The starting design here is an 88-residue minibinder with three helices, aimed at a DUF4326 domain-containing protein from Hyphomicrobiales. Everything below, structures and outcomes alike, comes out of a structure prediction model, and none of it has been checked at the bench.

Target sequence: MTKPVRLQLSRSKGFDLQAASRAANGLPAVNVARPTLFGNPFIHHDPAAAVEAYRRHCEGGTKVFEMGPGKLQFAQNVHRNSLHHAWSEWLRTEGLPALRGKNLACWCKPEVPCHADVLLELANRPQCDEMK
Starting design: SEKERMRRRLRRLVRELERLEHAIMDLGADDEESEDLMDKAYEYYRVLALAAKYGSLEEMREIFREYRRKVRDLRREVRRYVRRKRRQ

The two are predicted to dock like this:
Amino acid sequence: MTKPVRLQLSRSKGFDLQAASRAANGLPAVNVARPTLFGNPFIHHDPAAAVEAYRRHCEGGTKVFEMGPGKLQFAQNVHRNSLHHAWSEWLRTEGLPALRGKNLACWCKPEVPCHADVLLELANRPQCDEMK
Amino acid sequence: SEKERMRRRLRRLVRELERLEHAIMDLGADDEESEDLMDKAYEYYRVLALAAKYGSLEEMREIFREYRRKVRDLRREVRRYVRRKRRQ
Repeated sequence: MTKPVRLQLSRSKGFDLQAASRAANGLPAVNVARPTLFGNPFIHHDPAAAVEAYRRHCEGGTKVFEMGPGKLQFAQNVHRNSLHHAWSEWLRTEGLPALRGKNLACWCKPEVPCHADVLLELANRPQCDEMK
Repeated sequence: SEKERMRRRLRRLVRELERLEHAIMDLGADDEESEDLMDKAYEYYRVLALAAKYGSLEEMREIFREYRRKVRDLRREVRRYVRRKRRQ
């Protein structure tokens, strides 16, 4: 019904995320900014590149290389095999279900690509029930 | 159990990292140094939080030994940064 949207967090005194979310479209909100586990660990001078790395990480859990001075760095410690797979499993089984139907908030300016855009898409995607 | 005791130790480090990030954010700084400190804090946060949630006892022990020092060093860096910014 109501389409979930991205919201921008504010440091202004009196900012109330849930009130802002209700005013926007009546939906509740979830903060997906750091330091939540939803945060984007990839660092790059081009935000679109950082968001693309985030998408690949969400969808396949695949390793992403460091790419020079603008560092598309998924820190080597996150690539410990067991922890990498654990994050992907958490996202699929707990993270994305918790976000479905909710507005997602982060600090990014509205015109800048943000990992919240990826989460909005993934959390609200129609599911195929072909599981065995 | 030993595993649950180690989880609690990891979670204490997680909470310390949250406090360090909030301390930087409260300054409203957006310079390169603040970004570097925030990135370190979040990197450590993800490793510690995932280890506490999903790690084997051996993995948690290894991560705790390594990251206790990392978090301590980062706390010193953040405190130094905060004091310097307050003088400006």

Helix 2 of the binder does most of the modelled work. At one end, binder Asp39 forms a salt bridge with target Arg34 and packs on Ile43. Tyr42 and Tyr45 lie along the target's 34–41 loop, and their side chains hydrogen-bond to its backbone. Arg46 reaches His57, Phe74 and Trp87. Further along, Leu50 sits on Leu37, Leu83 and Trp87, while Lys53 and Tyr54 cover Trp90, with Lys53 also pairing with Glu94. Helix 1 adds Met25 on Trp107. Helix 3 adds Glu59 at Ser82, and Ile63 and Glu66 at Arg80. Each design below is built on the current lead, which is replaced only when a new design is predicted to bind better.

The first design combines Leu50→Glu, Ile63→Met and Glu66→Phe. Engineered into the current lead, the three mutations are predicted to loosen binding to the target, so the lead stays. Leu50 sits among Leu37, Leu83 and Trp87, and a likely problem is that Glu brings a negative charge into that greasy pocket. The model finds no docking it trusts for this design, so the new contacts are unknown.

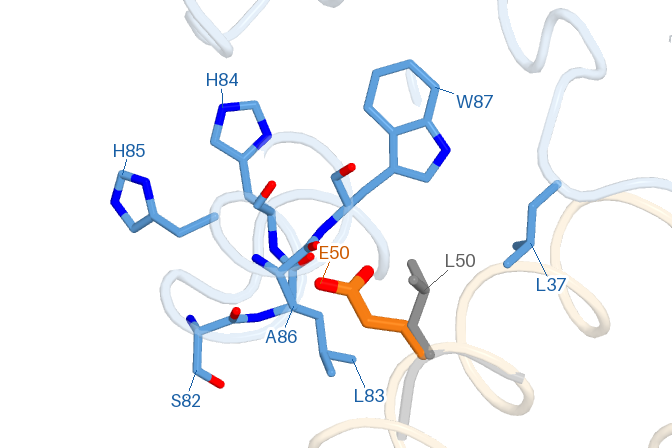
Leu50→Glu laid onto the earlier design's pose, with the old side chain gray, the new one orange and target residues including Leu37, Leu83 and Trp87 blue. These views use one predicted model apiece and draw its polar contacts as dashes; only those that persist from model to model count as bonds in the text.

Next come Glu18→Arg, Glu59→Ser and Ile63→Val. Versus the current lead, this design is predicted to bind worse, and it is dropped. Glu18 only grazes Pro35, but Glu59 hydrogen-bonds to Ser82 and Ile63 packs on Arg80. Ser is much shorter than Glu, so it may not reach Ser82. With no reliable pose, that remains a guess.

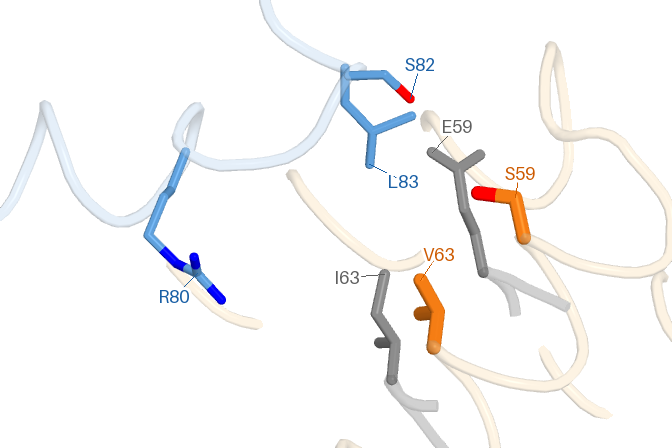
Glu59→Ser and Ile63→Val near target residues Arg80, Ser82 and Leu83.

Another design takes Tyr45→Ile, Ala49→Glu and Lys53→Ala. The short version: likely worse binding, and the lead is unchanged. Tyr45 packs on Pro35, Thr36 and Leu37 and hydrogen-bonds to the backbone of Pro35; Lys53 packs on Trp90 and pairs with Glu94. Neither Ile nor Ala has a polar side-chain group to replace those bonds, which may be part of the cost. The prediction doesn't settle on a new interface.

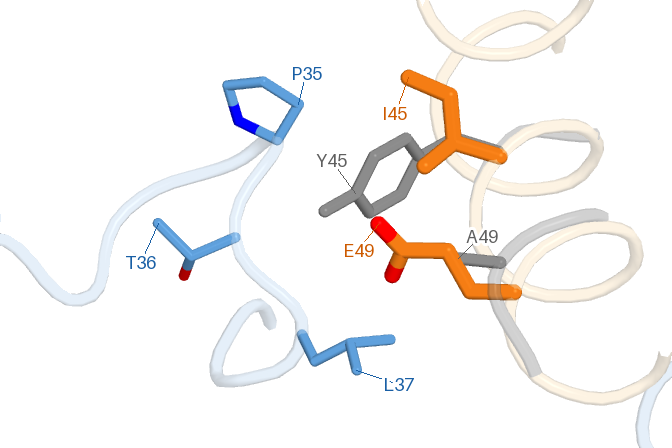
Tyr45→Ile and Ala49→Glu laid onto the earlier design's pose, with target residues Pro35, Thr36 and Leu37.

Now Tyr42→Met, Glu43→Trp and Tyr54→Ser. If all three are made, the binder is predicted to bind the target worse, so they aren't kept. Tyr42 covers Arg34, Pro35, Gly39 and Pro41 and hydrogen-bonds to the backbone of Thr36 and Gly39. Glu43 rests on Ala75, and Tyr54 on Ala86 and Trp90. Ser is probably too small to cover what Tyr54 covers. The share owed to each mutation can't be read from a design without a dependable pose.

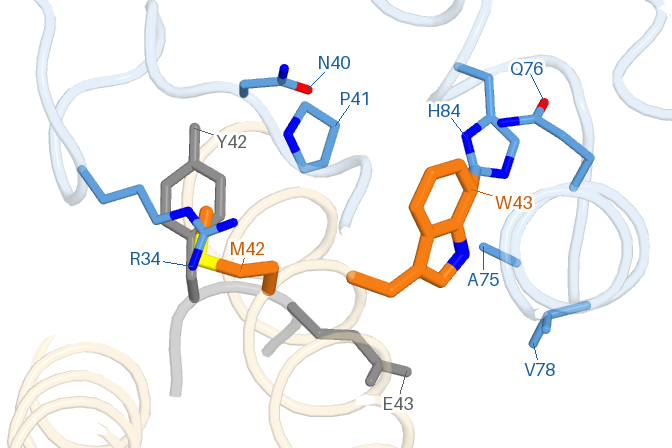
Tyr42→Met and Glu43→Trp, with target residues including Arg34, Pro41 and Ala75.

The following design carries Glu43→Lys, Leu50→Phe and Glu59→Asp. The predicted outcome is a loss of binding to the target, and the lead stands. Phe50 is still hydrophobic, so polarity isn't the issue there; its larger ring may simply fit badly against Leu37, Leu83 and Trp87. Asp59 keeps the charge of Glu but is shorter. The modelled placement is too uncertain to say which change matters.

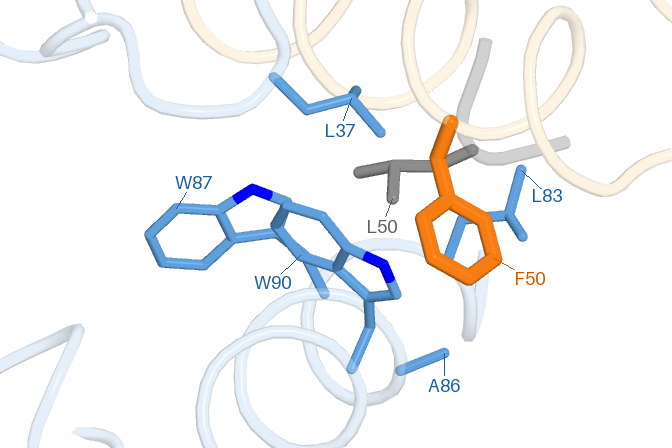
Leu50→Phe beside target residues Leu37, Leu83, Ala86, Trp87 and Trp90.

Tyr45→Phe, Leu50→Val and Glu66→Ile go in together next. Engineered into the current lead, they are predicted to loosen binding to the target, and none is carried forward. Phe45 keeps the aromatic ring but lacks the hydroxyl, so the hydrogen bond to the Pro35 backbone can't be kept by that side chain. Val50 is smaller than Leu, and Ile66 can't form the salt bridge Glu66 makes with Arg80. Any of these could contribute, and no trustworthy pose separates them.

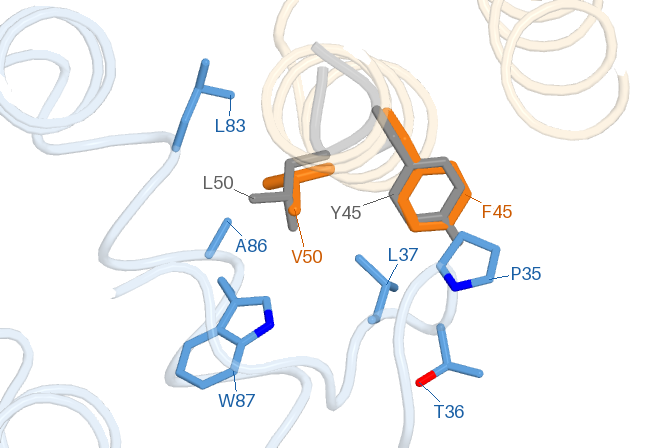
Tyr45→Phe and Leu50→Val, with target residues including Pro35, Leu37, Leu83 and Trp87.

Glu62→Lys is tested alone. Versus the current lead, it is predicted to bind equally well, which isn't enough to replace it. Glu62 makes only slight contact with Arg80, and Lys62 has no lasting contact with the target. Even a reversed charge seems to matter little here, presumably because there is so little contact to lose.

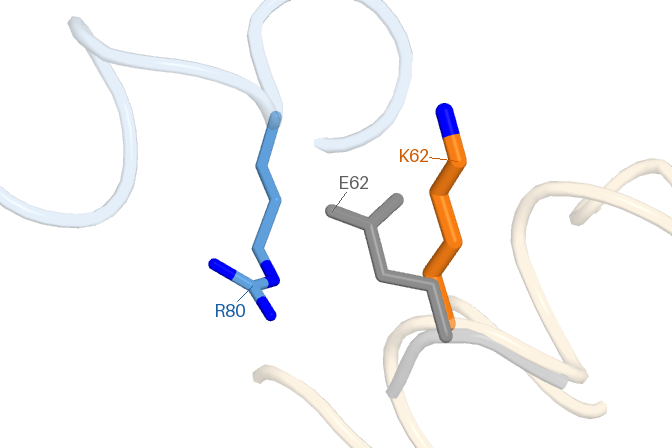
Glu62→Lys near target residue Arg80.

Then Met25→Leu, Asp39→Glu and Ala49→Pro. The short version: likely worse binding, with the lead unchanged. Met25 packs on Trp107, Asp39 pairs with Arg34, and Ala49 only brushes Leu37. Leu and Glu are fairly mild swaps, whereas Pro disfavors the middle of a helix, so Pro49 is a reasonable suspect. It isn't proven, since the mutations come together and the model offers no firm pose.

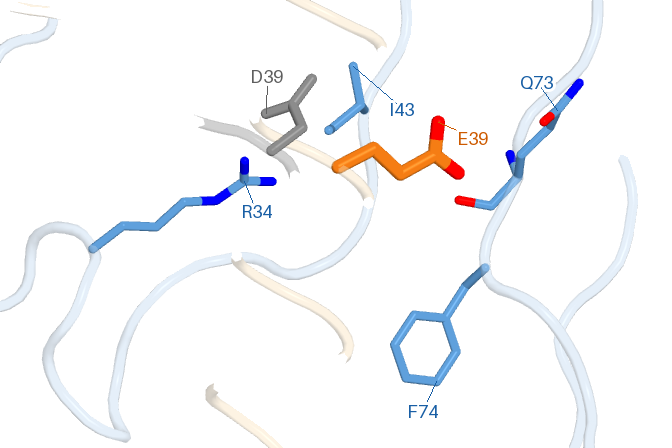
Asp39→Glu near target residues Arg34, Ile43, Gln73 and Phe74.

A further design has Tyr42→Trp, Arg46→Ile and Tyr67→Ile. If these are made, the binder is predicted to bind the target worse, and the lead stays put. Arg46 hydrogen-bonds to His57 and packs on Pro41, Phe74 and Trp87; Ile can offer grease but no hydrogen bond. Trp42 is aromatic but bulkier than Tyr and has no hydroxyl. Tyr67 touches Arg80 only lightly. The new arrangement is unresolved.

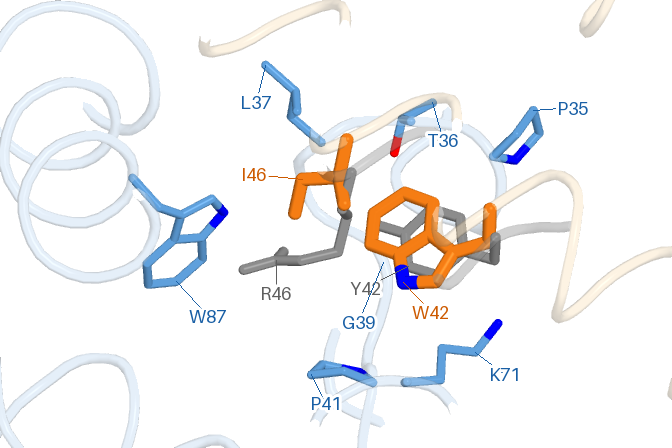
Tyr42→Trp and Arg46→Ile, with target residues including Pro35, Gly39, Pro41 and Trp87.

Asp39→Tyr, Leu50→Lys and Tyr67→Asn follow. The predicted outcome is a loss of binding to the target, and all three are set aside. Lys50 would place a positive charge against Leu37, Leu83 and Trp87, a likely mismatch much like the negative one tried there earlier. Tyr39 also gives up the negative charge facing Arg34. Again the model commits to no interface.

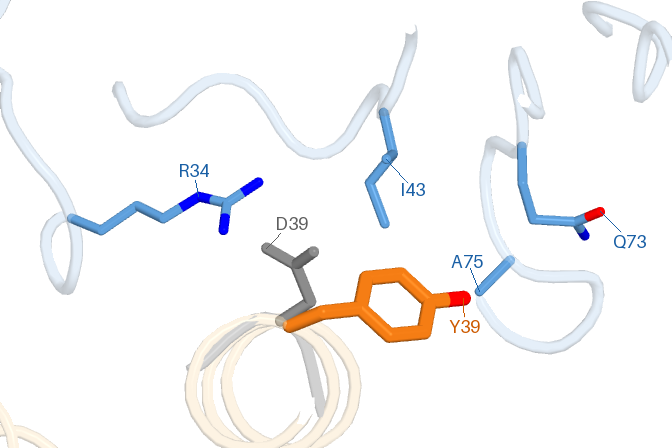
Asp39→Tyr laid onto the earlier design's pose, with target residues Arg34, Ile43, Gln73 and Ala75.

Next up are Asp39→Met, Glu62→Val and Ile63→Leu. Engineered into the current lead, they are predicted to tighten binding to the target, and this design becomes the new lead. Met39 loses the salt bridge with Arg34 but still packs on Ile43. Binder Glu21 now pairs with Arg34 instead, which may offset that loss. The backbone of Met38 also bonds to Arg34, and Tyr54 gains a hydrogen bond to Glu94. Val62 has no steady contact, and Leu63 trades Arg80 for a light touch on Leu83. Credit can't be divided among the three.

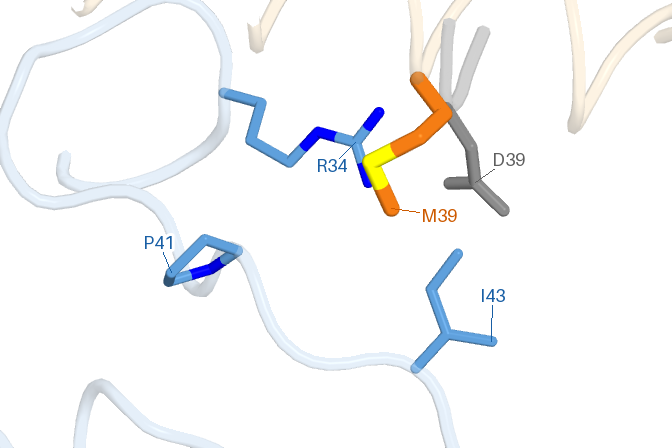
Asp39→Met with target residues Arg34, Pro41 and Ile43.

On that lead, Glu21→Leu, Leu50→Glu and Tyr54→Arg are combined. Versus the current lead, this design is predicted to bind far worse, so it goes no further. Glu21 has its salt bridge with Arg34, Leu50 sits on Leu37, Ala86 and Trp87, and Tyr54 packs on Ala86 and Trp90 while bonding to Glu94. Putting charges at both 50 and 54, against a largely hydrophobic patch, probably hurts. No confident placement shows how much Leu21 adds to the damage.

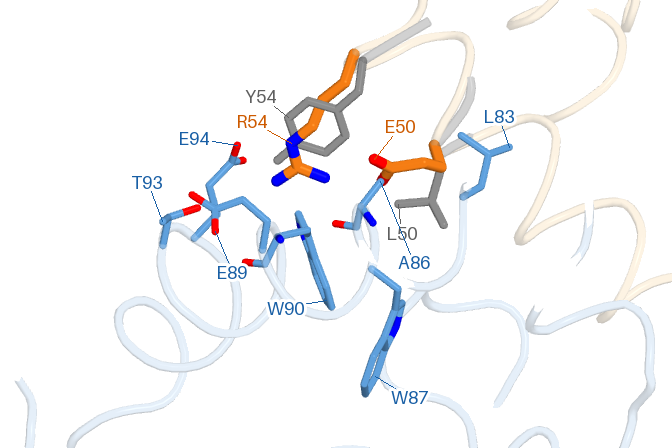
Leu50→Glu and Tyr54→Arg laid onto the earlier design's pose, with target residues including Ala86, Trp87, Trp90 and Glu94.

Glu21→Tyr is made on its own. The short version: likely much better binding, and it becomes the new lead. Glu21 pairs with Arg34; Tyr21 gives up that salt bridge but hydrogen-bonds to Arg34 and packs on both Arg34 and Pro35. The larger aromatic surface is a plausible reason for the gain. Nearby, Glu35 now packs on Ile43 and Met39 on Arg34 and Pro41, while the Met38 backbone bond is lost. As a single mutation, this gain belongs to position 21.

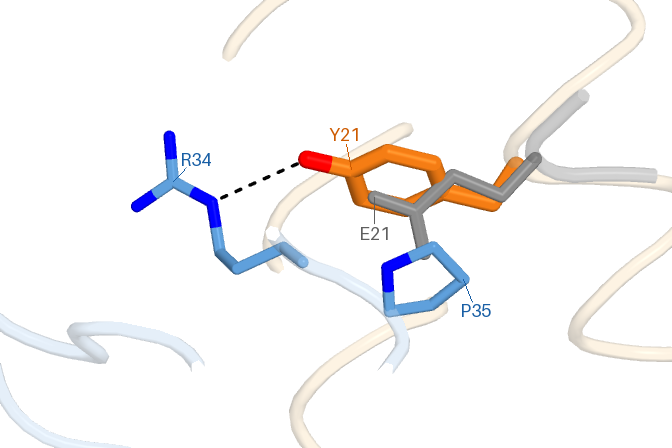
Glu21→Tyr against target residues Arg34 and Pro35.

Glu35→Gln is also a lone mutation. If it is made, the binder is predicted to bind the target about equally well, so the lead keeps Glu35. Glu35 packs on Ile43, and Gln35 only skims it. Gln is nearly the same size but uncharged, so the charge at this spot seems to count for little.

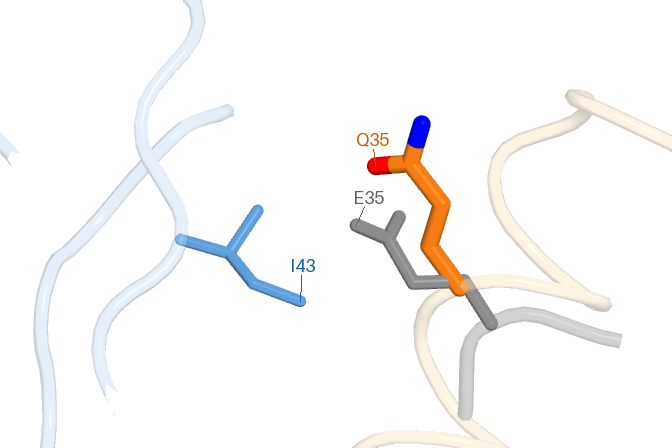
Glu35→Gln near target residue Ile43.

The next design makes Met39→Asp, Gly55→Phe and Val62→Glu; two of these restore the residues of the starting design. The predicted outcome is a gain in binding to the target, and the design becomes the new lead. Asp39 recovers the salt bridge with Arg34 and stays on Ile43. Gly55 touches nothing, while Phe55 packs on His79, Ser82 and Leu83. Glu62 hydrogen-bonds to His79, and Tyr54 now bonds to the backbone of Trp90. Some contacts go: Tyr21's hydrogen bond to Arg34, Glu35 on Ile43, and the Glu66 salt bridge with Arg80. The added contacts may outweigh these, but the three mutations can't be ranked.

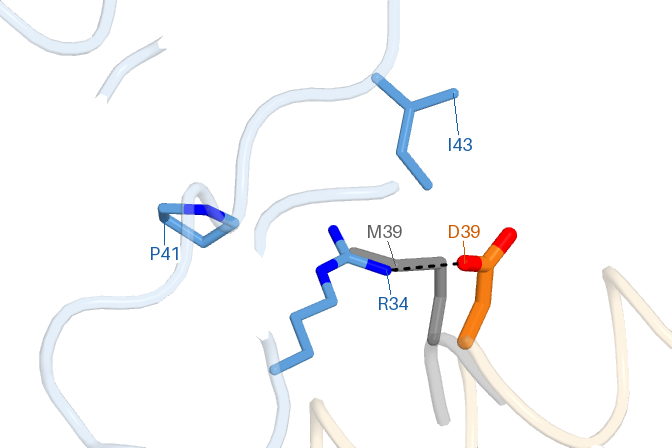
Met39→Asp with target residues Arg34, Pro41 and Ile43.

Met25→Arg is tried by itself. Engineered into the current lead, it is predicted to preserve binding to the target, and Met25 is retained. Arg25 still packs on Trp107, and its backbone gains a hydrogen bond to Arg11, while Arg46 loses its bond to His57. That looks like a rough trade. Long side chains of quite different polarity seem tolerated here.

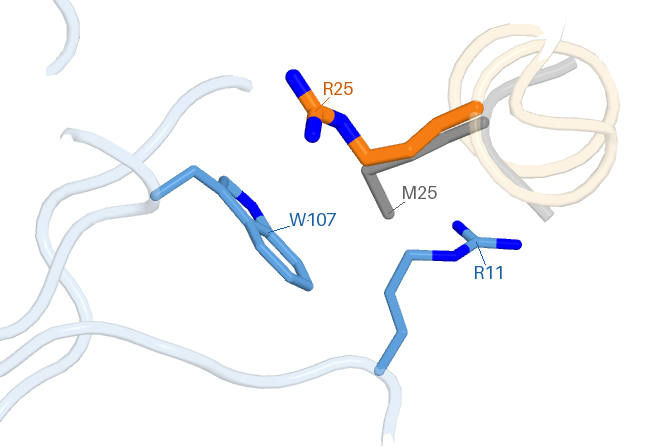
Met25→Arg with target residues Arg11 and Trp107.

Asp26→Leu, Asp39→Glu and Tyr44→Trp are combined. Versus the current lead, this design is predicted to bind about equally well, so the lead remains. Asp26 barely meets Arg11, and Leu26 doesn't hold onto anything; residue 44 has no steady contact as Tyr or Trp. Glu39 keeps the charge and packs on Ile43 but loses the salt bridge with Arg34, and Arg46 comes off Trp87. The contacts don't explain why those losses cost nothing.

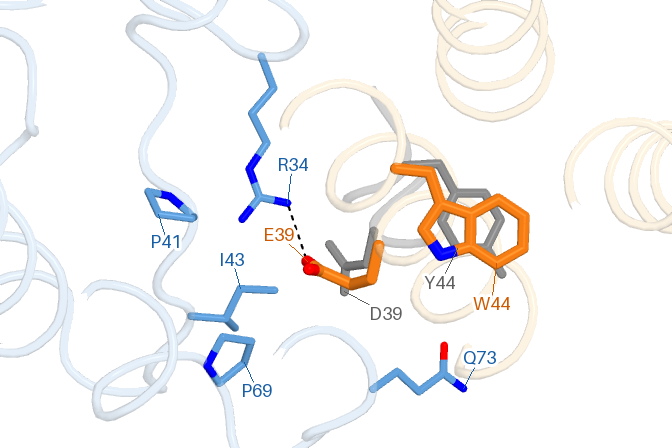
Asp39→Glu and Tyr44→Trp, with target residues including Arg34, Pro41 and Ile43.

The best design overall is therefore the one that brought in Asp39, Phe55 and Glu62. It differs from the start by Glu21→Tyr, Gly55→Phe and Ile63→Leu, and it is predicted to bind far better than the start.

Final design: SEKERMRRRLRRLVRELERLYHAIMDLGADDEESEDLMDKAYEYYRVLALAAKYFSLEEMRELFREYRRKVRDLRREVRRYVRRKRRQ

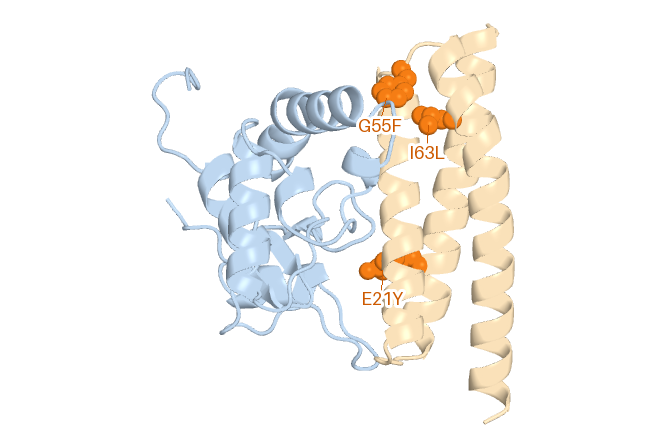
The whole final complex, target pale blue and binder pale orange, with the side chains that differ from the start as orange spheres.

So what does this target want from a binder? The predictions favor an aromatic residue at 21, over Arg34 and Pro35; this is the clearest lesson, because Tyr21 was tested alone. Tyr42 and Tyr45 bring both a ring and a hydroxyl to the 34–41 loop, and every replacement tried scores as a loss, though always in company. Arg46 reaches both polar and greasy neighbors, and its one replacement also came in a losing group.

Leu50 looks like the hydrophobic center, facing Leu37, Leu83, Ala86 and Trp87. Designs with Glu, Lys, Val or Phe there are all predicted to be worse, so keep Leu and above all avoid charge. Lys53 suits Glu94 and Trp90, and Tyr54 suits Ala86 and Trp90; small replacements appear in losing designs, as does Arg at 54. Phe55 gives a bare loop position something to do near His79 and Leu83, although its own share of the gain is unproven.

Position 39 is more forgiving than its salt bridge suggests: Asp, Met and Glu all appear in designs that hold up, depending on what surrounds them. Positions 25, 35 and 62 tolerate the single swaps tested. The predictions favor spending effort on aromatic cover for the loop and a greasy helix 2, and leaving charge, and proline in mid-helix, out of that core.